# A nanobody against a bacterial GyrI-like domain

A phenylalanine on a strand of the target, a bacterial GyrI-like small molecule binding domain-containing protein, was the landmark of this site. Around it lay a tyrosine, a pair of prolines and a helix bearing isoleucine and leucine side chains. All structures and changes in binding described here came from computation, not experiment.

Target sequence: MANNIYGVINKTIPQLRCAKARDIGSRYHNQAIIYLLEKWLPNSGEKLGDFPPIFHYVNVGTSVKPEQMITDVYLPLLDH

Starting nanobody: EVQLVESGGGLVQAGGSLRLSCVASGITISSHIMAWYRQPPGNERDWVATIIGSYAAYADSVKGRFTVSRDNAKNTLYLQMNSLEPEDTATYYCWDETAGIWGQGTLVTVSS

Predicted starting complex, target first:
């Protein structure tokens, strides 16, 4: 039997135009993405695109303290 | 020990409605970024909706028909699915983005 217990597939992600923000701190706080959605987006003239928000966990591992965690958040926008 | 368990799937006629539940145990999801994904038969898992605080984002294919919500007192994420179409037939999965955890899935079959 195949050892693909996580359902690994090849997938192409499209080129996305995004609003990006960097969150520093515990990944349980989500301050940057909330700012993008509650404050930035309504005042930006932009609309959400047809793709989920993207979270890049830049530094991970047991040696990273929560307050030092870096998460880059990307909010895909609707193309013009 | 930590798990997400979906329920509420089943067979429904086109135009019908279903509400899916995702109950979290061993973890509190009230502040988490939560999502629903679906996997149509023979296809890849596709994004449906994401809830972040009070905001919800939806795939174009479900906008206006599906609503994601949560009840923090019950530690439960919901997906209300209205005006169901045969193309909505899939196994629906709960995803906790913050914790990196998938549920086991619940099957929704929409017949014409």
């Amino acid at each position: 039997m195949a050892n693909n217990i996580y359902g690994v597939i090849n997938k192409t992600i499209p080129q996305l135009r995004c609003a990006k923000a960097r969150d520093i701190g515990s990944r349980y706080h989500n301050q940057a993405i909330i700012y993008l959605l509650e404050k930035w987006l309504p005042n930006s003239g932009e609309k959400l695109g047809d793709f989920p928000p993207i979270f890049h966990y830049v530094n991970v591992g047991t040696s990273v303290k929560p307050e030092q965690m870096i998460t880059d958040v990307y909010l895909p926008l609707l193309d013009h | 020990e930590v798990q997400l368990v979906e329920s509420g799937g089943g067979l429904v006629q086109a135009g019908g409605s279903l509400r899916l539940s995702c109950v979290a145990s061993g973890i509190t999801i009230s502040s988490h970024i939560m999502a629903w994904y679906r996997q149509p038969p023979g296809n890849e898992r596709d994004w449906v909706a994401t809830i972040i605080g009070s905001y919800a984002a939806y795939a174009d294919s479900v906008k206006g028909r599906f609503t994601v919500s949560r009840d923090n007192a019950k530690n439960t994420l919901y997906l209300q699915m209205n005006s169901l179409e045969p193309e909505d037939t899939a196994t629906y999965y709960c995803w906790d983005e913050t914790a990196g955890i998938w549920g086991q899935g619940t099957l929704v079959t929409v017949s014409s």

Numbering ran sequentially along each chain, without an antibody scheme. Every mutation was in the binder, and each mutant was built on and compared with the current lead, initially the starting nanobody.

## p.Glu97Phe and p.Gly100Gln

In CDR3, binder Glu97 lay against target Phe55 and hydrogen-bonded to target Tyr57, while binder Gly100 made no lasting contact. Computed binding dropped sharply with the two replacements. No reliable pose emerged, leaving it unclear whether losing the polar side chain or the flexible glycine mattered more.

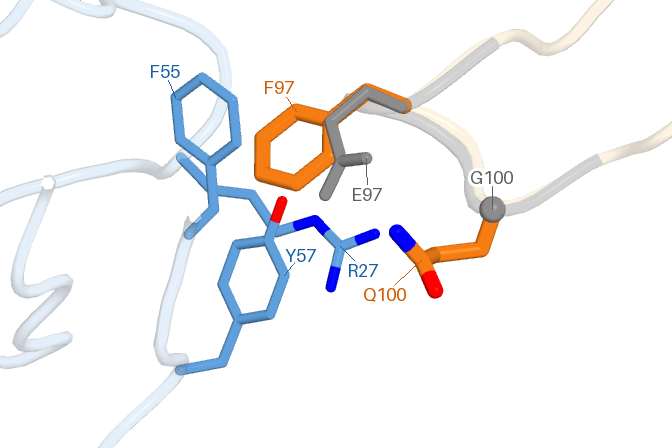
p.Glu97Phe and p.Gly100Gln overlaid on the earlier pose near target Arg27, Phe55 and Tyr57, with old side chains gray, new ones orange and target residues blue. Dashes in these pictures mark polar contacts in a single prediction; a bond that most other predictions lack is treated as absent in the text.

## p.Thr98Asn and p.Ala99Ser

Binder Thr98 rested on target Tyr28 and made a backbone hydrogen bond to target Arg27, which binder Ala99 only grazed. Predicted affinity was essentially unchanged, and the lead stayed. Asn98 kept the threonine's contacts and added hydrogen bonds to target Asn30 and the Arg27 backbone, while Ser99 brushed target Tyr28. The extra bonds may only have repaid the cost of displacing water.

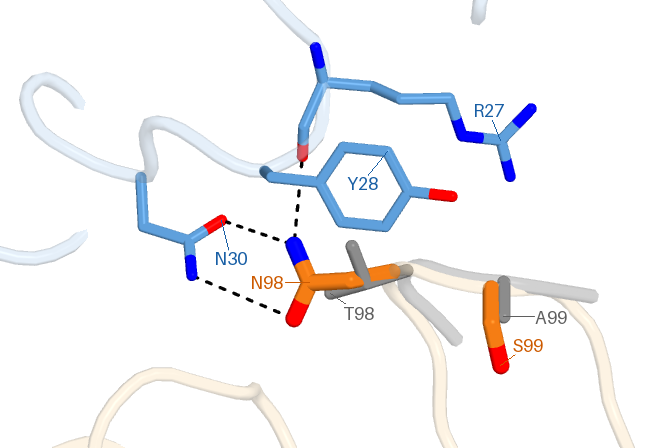
p.Thr98Asn and p.Ala99Ser beside target Arg27, Tyr28 and Asn30.

## p.His32Met and p.Ile52Leu

Binder His32 in CDR1 leaned on target Tyr28, and binder Ile52 in CDR2 met the target helix at Ile33 and Leu37. This mutant was expected to be a much weaker binder and could not be placed with confidence. Either the histidine ring or the isoleucine's branching may have been needed for a close fit.

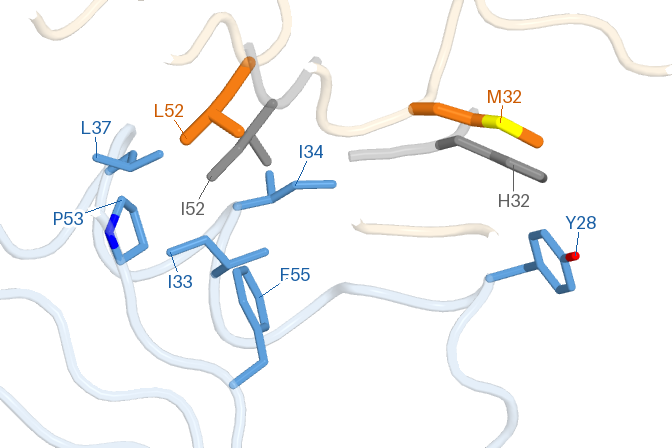
p.Ile52Leu and p.His32Met with target Tyr28, Ile33, Leu37 and nearby residues.

## p.Gly53Ile and p.Glu97Met

Binder Gly53 in CDR2 had no consistent partner, whereas binder Glu97 engaged target Phe55 and Tyr57. Predicted affinity fell steeply, with no dependable pose. Methionine's poor hydrogen bonding was a possible cause, though its effect could not be separated from that of the isoleucine.

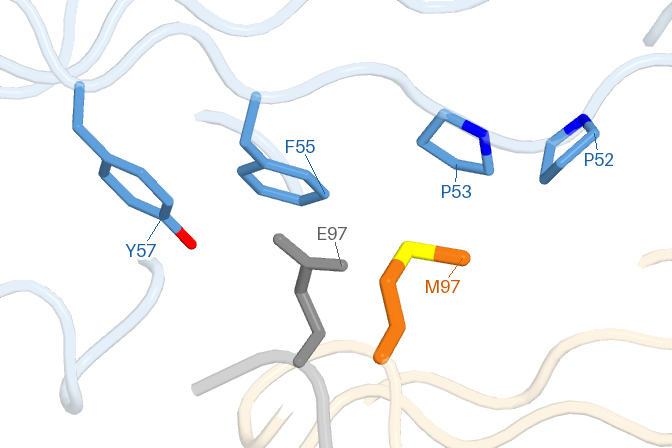
p.Glu97Met near target Pro52, Pro53, Phe55 and Tyr57.

## p.Ile52Val and p.Glu97Val

These mutations shortened binder Ile52, which touched target Ile33 and Leu37, and binder Glu97, which reached target Phe55 and Tyr57. Computed binding went far down, and the placement was uncertain. The pair may have sacrificed both helix packing and a side-chain hydrogen bond.

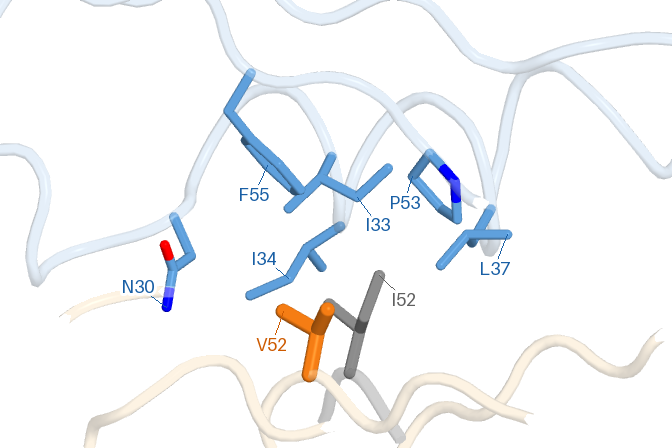
p.Ile52Val facing target Ile33, Leu37 and their neighbors.

## p.Thr50Val and p.Ser54Thr

In CDR2, binder Thr50 sat against target Pro53, and binder Ser54 had no regular contact. The result was a large fall in predicted affinity. Val50 still met that proline and Thr54 skimmed target Glu38, so the contacts did not explain the loss.

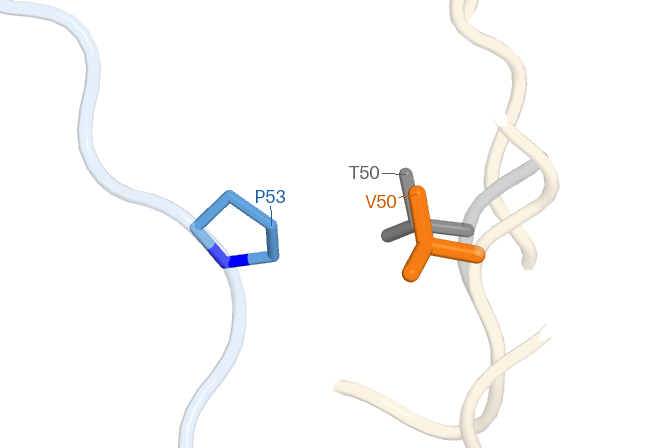
p.Thr50Val next to target Pro53.

## p.Gly100Asp

Binder Gly100 made no persistent contact with the target. Aspartate there sent computed binding down sharply and left no credible pose. Since the glutamine mutant had fared similarly, CDR3 may have needed glycine's small size or backbone freedom here.

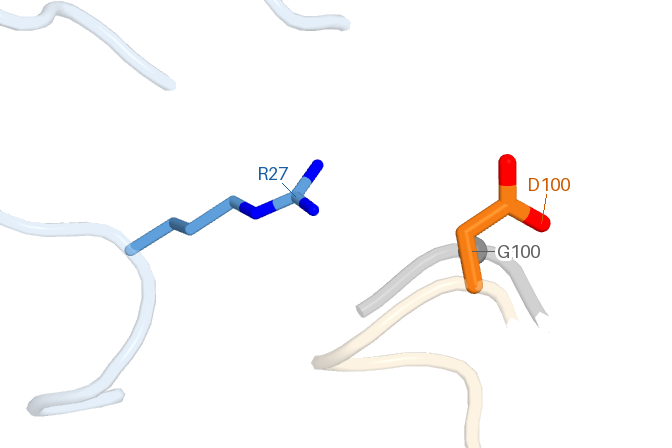
p.Gly100Asp near target Arg27.

## p.Thr50Gln and p.Glu97Asp

This mutant lengthened binder Thr50, against target Pro53, and shortened binder Glu97, against target Phe55 and Tyr57. A much weaker binder was predicted, without a trustworthy pose. Glutamine may have crowded the proline, or aspartate may have fallen short of the tyrosine.

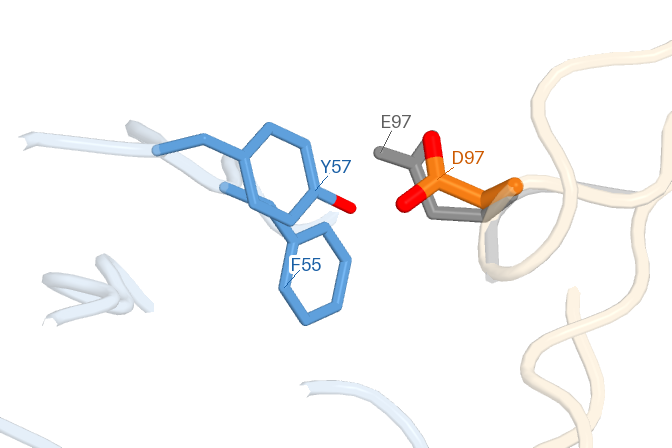
p.Glu97Asp overlaid on the earlier pose beside target Phe55 and Tyr57.

## p.Gly53Ser and p.Thr98Asn

Binder Gly53 lacked a stable contact, and binder Thr98 touched target Arg27 and Tyr28. Computed binding went up, and this mutant became the current lead. Ser53 lightly touched target Ile34 and Glu38, and Asn98 again added bonds to target Asn30 and the Arg27 backbone. In the framework, binder Lys63 gained a salt bridge to target Asp50 as binder Asp60 lost its backbone bond there. The earlier neutral result with Asn98 hinted that Ser53 contributed, but neither mutation was tested alone.

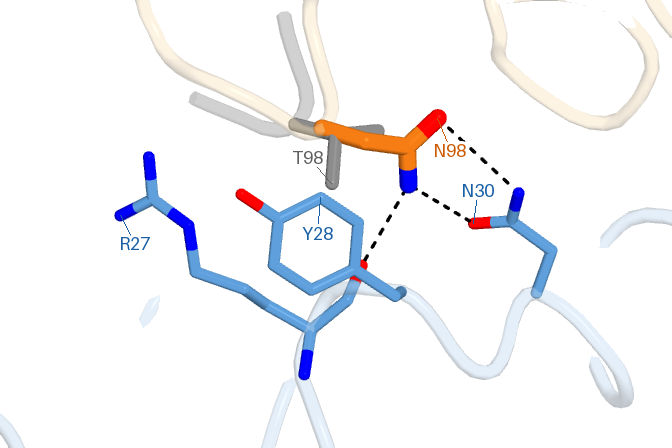
p.Thr98Asn among target Arg27, Tyr28 and Asn30.

## p.Tyr55Phe

In the current lead, binder Tyr55 of CDR2 lay on target Leu37 and hydrogen-bonded to its backbone. Removing the hydroxyl raised predicted affinity, and the mutation was carried forward. Binder Phe55 touched target Leu37 and Leu48, suggesting that a wholly nonpolar ring suited these leucines better. At target Asp50, the backbone bond from binder Asp60 returned, while contacts from binder Trp47 and Lys63 disappeared.

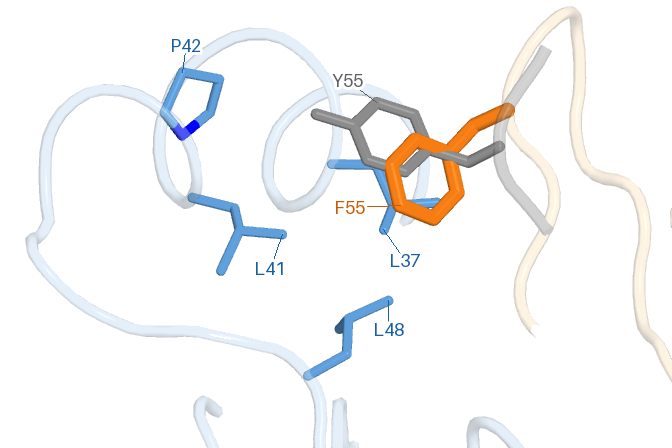
p.Tyr55Phe with target Leu37, Leu41, Pro42 and Leu48.

## p.Ala57Leu and p.Glu97Gln

Binder Ala57 in CDR2 scarcely reached target Leu48. Binder Glu97 met target Phe55 and Tyr57, and by now also made a backbone bond to target Arg27. The mutant was expected to be a stronger binder and took over as the current lead. Leu57 spanned target Leu37, Leu48 and Pro53, while Gln97 kept the glutamate's contacts except that with Arg27. Binder Phe55 traded target Leu48 for Glu38, and binder Thr50 left target Pro53. Filling a hydrophobic patch and removing a partly buried charge were both plausible, unseparated explanations.

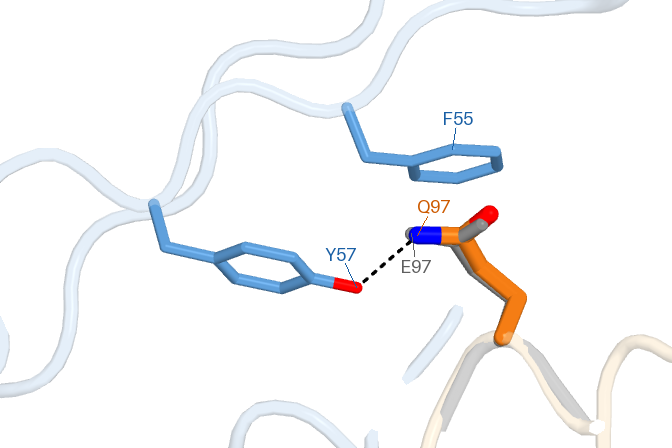
p.Glu97Gln against target Phe55 and Tyr57.

## p.Phe55Tyr and p.Ala99Ser

Binder Phe55 rested on target Leu37 and Glu38, and binder Ala99 grazed target Arg27 and Tyr28. Predicted affinity fell, so neither mutation was kept. Tyr55 retained the ring contacts, but Ser99 had no steady partner, and backbone bonds from binder Ser31, Gln97 and Asn98 vanished. The result fitted the earlier preference for phenylalanine, although the serine may have contributed.

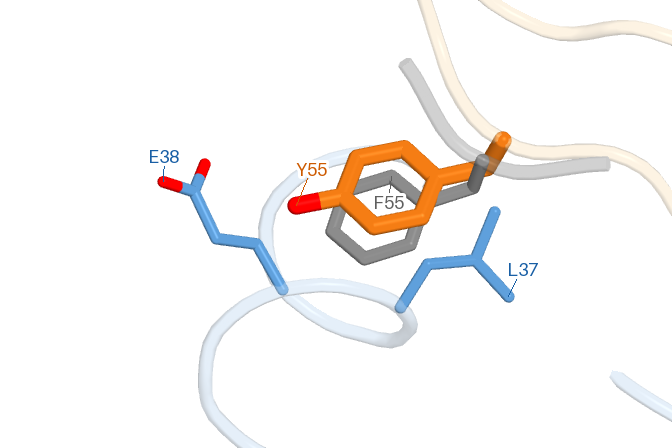
p.Phe55Tyr beside target Leu37 and Glu38.

## p.Gln97Phe

Binder Gln97 lay on target Phe55 and made backbone and side-chain hydrogen bonds with target Tyr57. With phenylalanine, computed binding went down. The ring still met target Phe55, and a backbone bond to target Arg27 appeared, but both bonds to Tyr57 were gone. Aromatic packing apparently could not replace them.

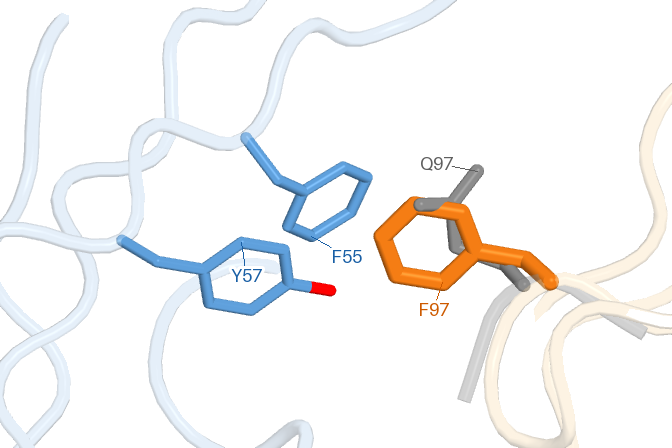
p.Gln97Phe near target Phe55 and Tyr57.

## p.Asn98Phe

Binder Asn98 rested on target Tyr28 and hydrogen-bonded to target Arg27 and Asn30. This mutant was expected to bind more weakly. Phe98 lay against target Arg27 and Tyr28 and kept its backbone bond, but the amide's bonds were lost, as were backbone bonds from binder Ser31 and Gln97. The bulky ring probably disturbed the surrounding polar network.

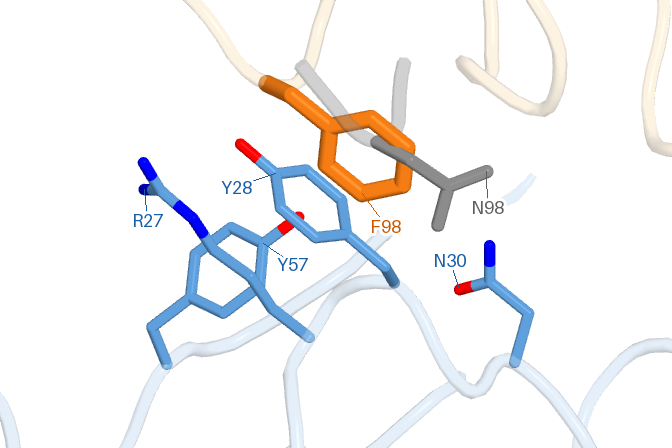
p.Asn98Phe with target Arg27, Tyr28, Asn30 and Tyr57.

## p.Ile33Trp and p.Phe55Tyr

Binder Ile33 in CDR1 touched target Asn30 and Phe55, while binder Phe55 touched target Leu37 and Glu38. Predicted affinity plunged. Both new residues kept those contacts and Trp33 also reached target Ile33, but binder Gln97 lost its backbone bond to target Tyr57. Crowding by tryptophan may have compounded the cost of tyrosine.

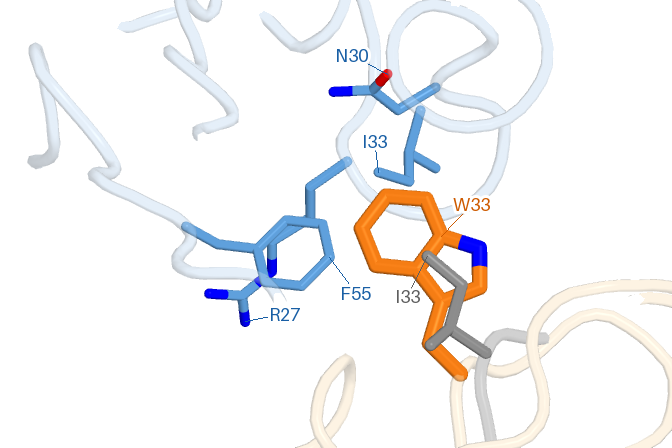
p.Ile33Trp among target Arg27, Asn30, Ile33 and Phe55.

## p.Ile33Val and p.Ser53Leu

Binder Ile33 contacted target Asn30 and Phe55, and binder Ser53 by now sat against target Ile34. Computed binding held roughly level, and the lead was retained. Val33 kept only target Phe55, while Leu53 stayed on target Ile34. Binder Ile52 shifted from target Leu37 to Ile34, and binder Thr50 regained target Pro53. Small packing gains and losses may have cancelled.

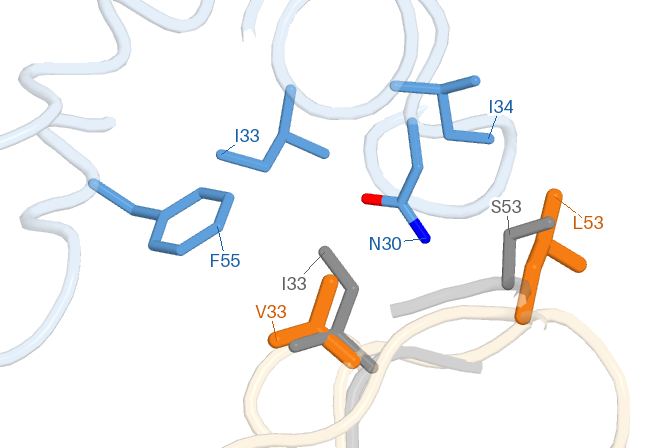
p.Ile33Val and p.Ser53Leu near target Asn30, Ile33, Ile34 and Phe55.

## The resulting design

The best design carried p.Gly53Ser, p.Tyr55Phe, p.Ala57Leu, p.Glu97Gln and p.Thr98Asn. It was expected to be a much stronger binder than the starting nanobody, and its interface was modelled with confidence.

Final sequence: EVQLVESGGGLVQAGGSLRLSCVASGITISSHIMAWYRQPPGNERDWVATIISSFALYADSVKGRFTVSRDNAKNTLYLQMNSLEPEDTATYYCWDQNAGIWGQGTLVTVSS

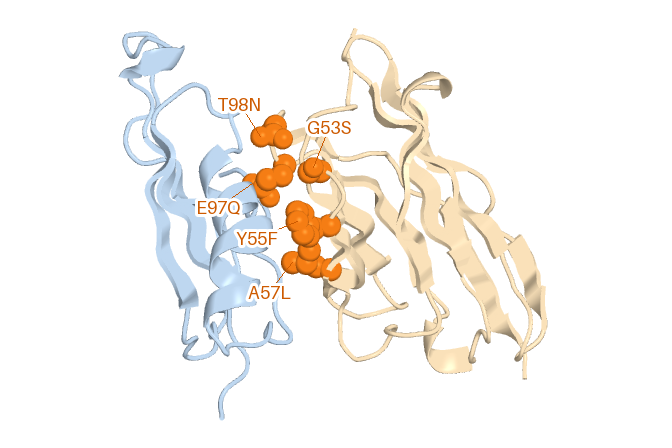
The whole final complex, with the target pale blue, the binder pale orange and side chains that differ from the start as orange spheres.

## What the target wanted from a binder

The predictions favored nonpolar CDR2 side chains over target Ile33, Leu37, Leu48 and Pro53, supplied by binder Ile52, Phe55 and Leu57, with serine or leucine tolerated at binder position 53. In CDR3 they favored amides: binder Gln97 for target Phe55 and Tyr57, and binder Asn98 for target Arg27, Tyr28 and Asn30. A modest aliphatic residue at binder position 33 covered target Phe55. Binder Ser31 and His32 and framework residues Glu44, Trp47 and Asp60 completed the interface.

Single mutations argued against phenylalanine at binder positions 97 and 98, tyrosine at 55 and aspartate at 100. Paired mutations, whose effects were harder to assign, also counselled against tryptophan at binder position 33 and against replacing binder His32, Thr50, Ile52 or Ser54.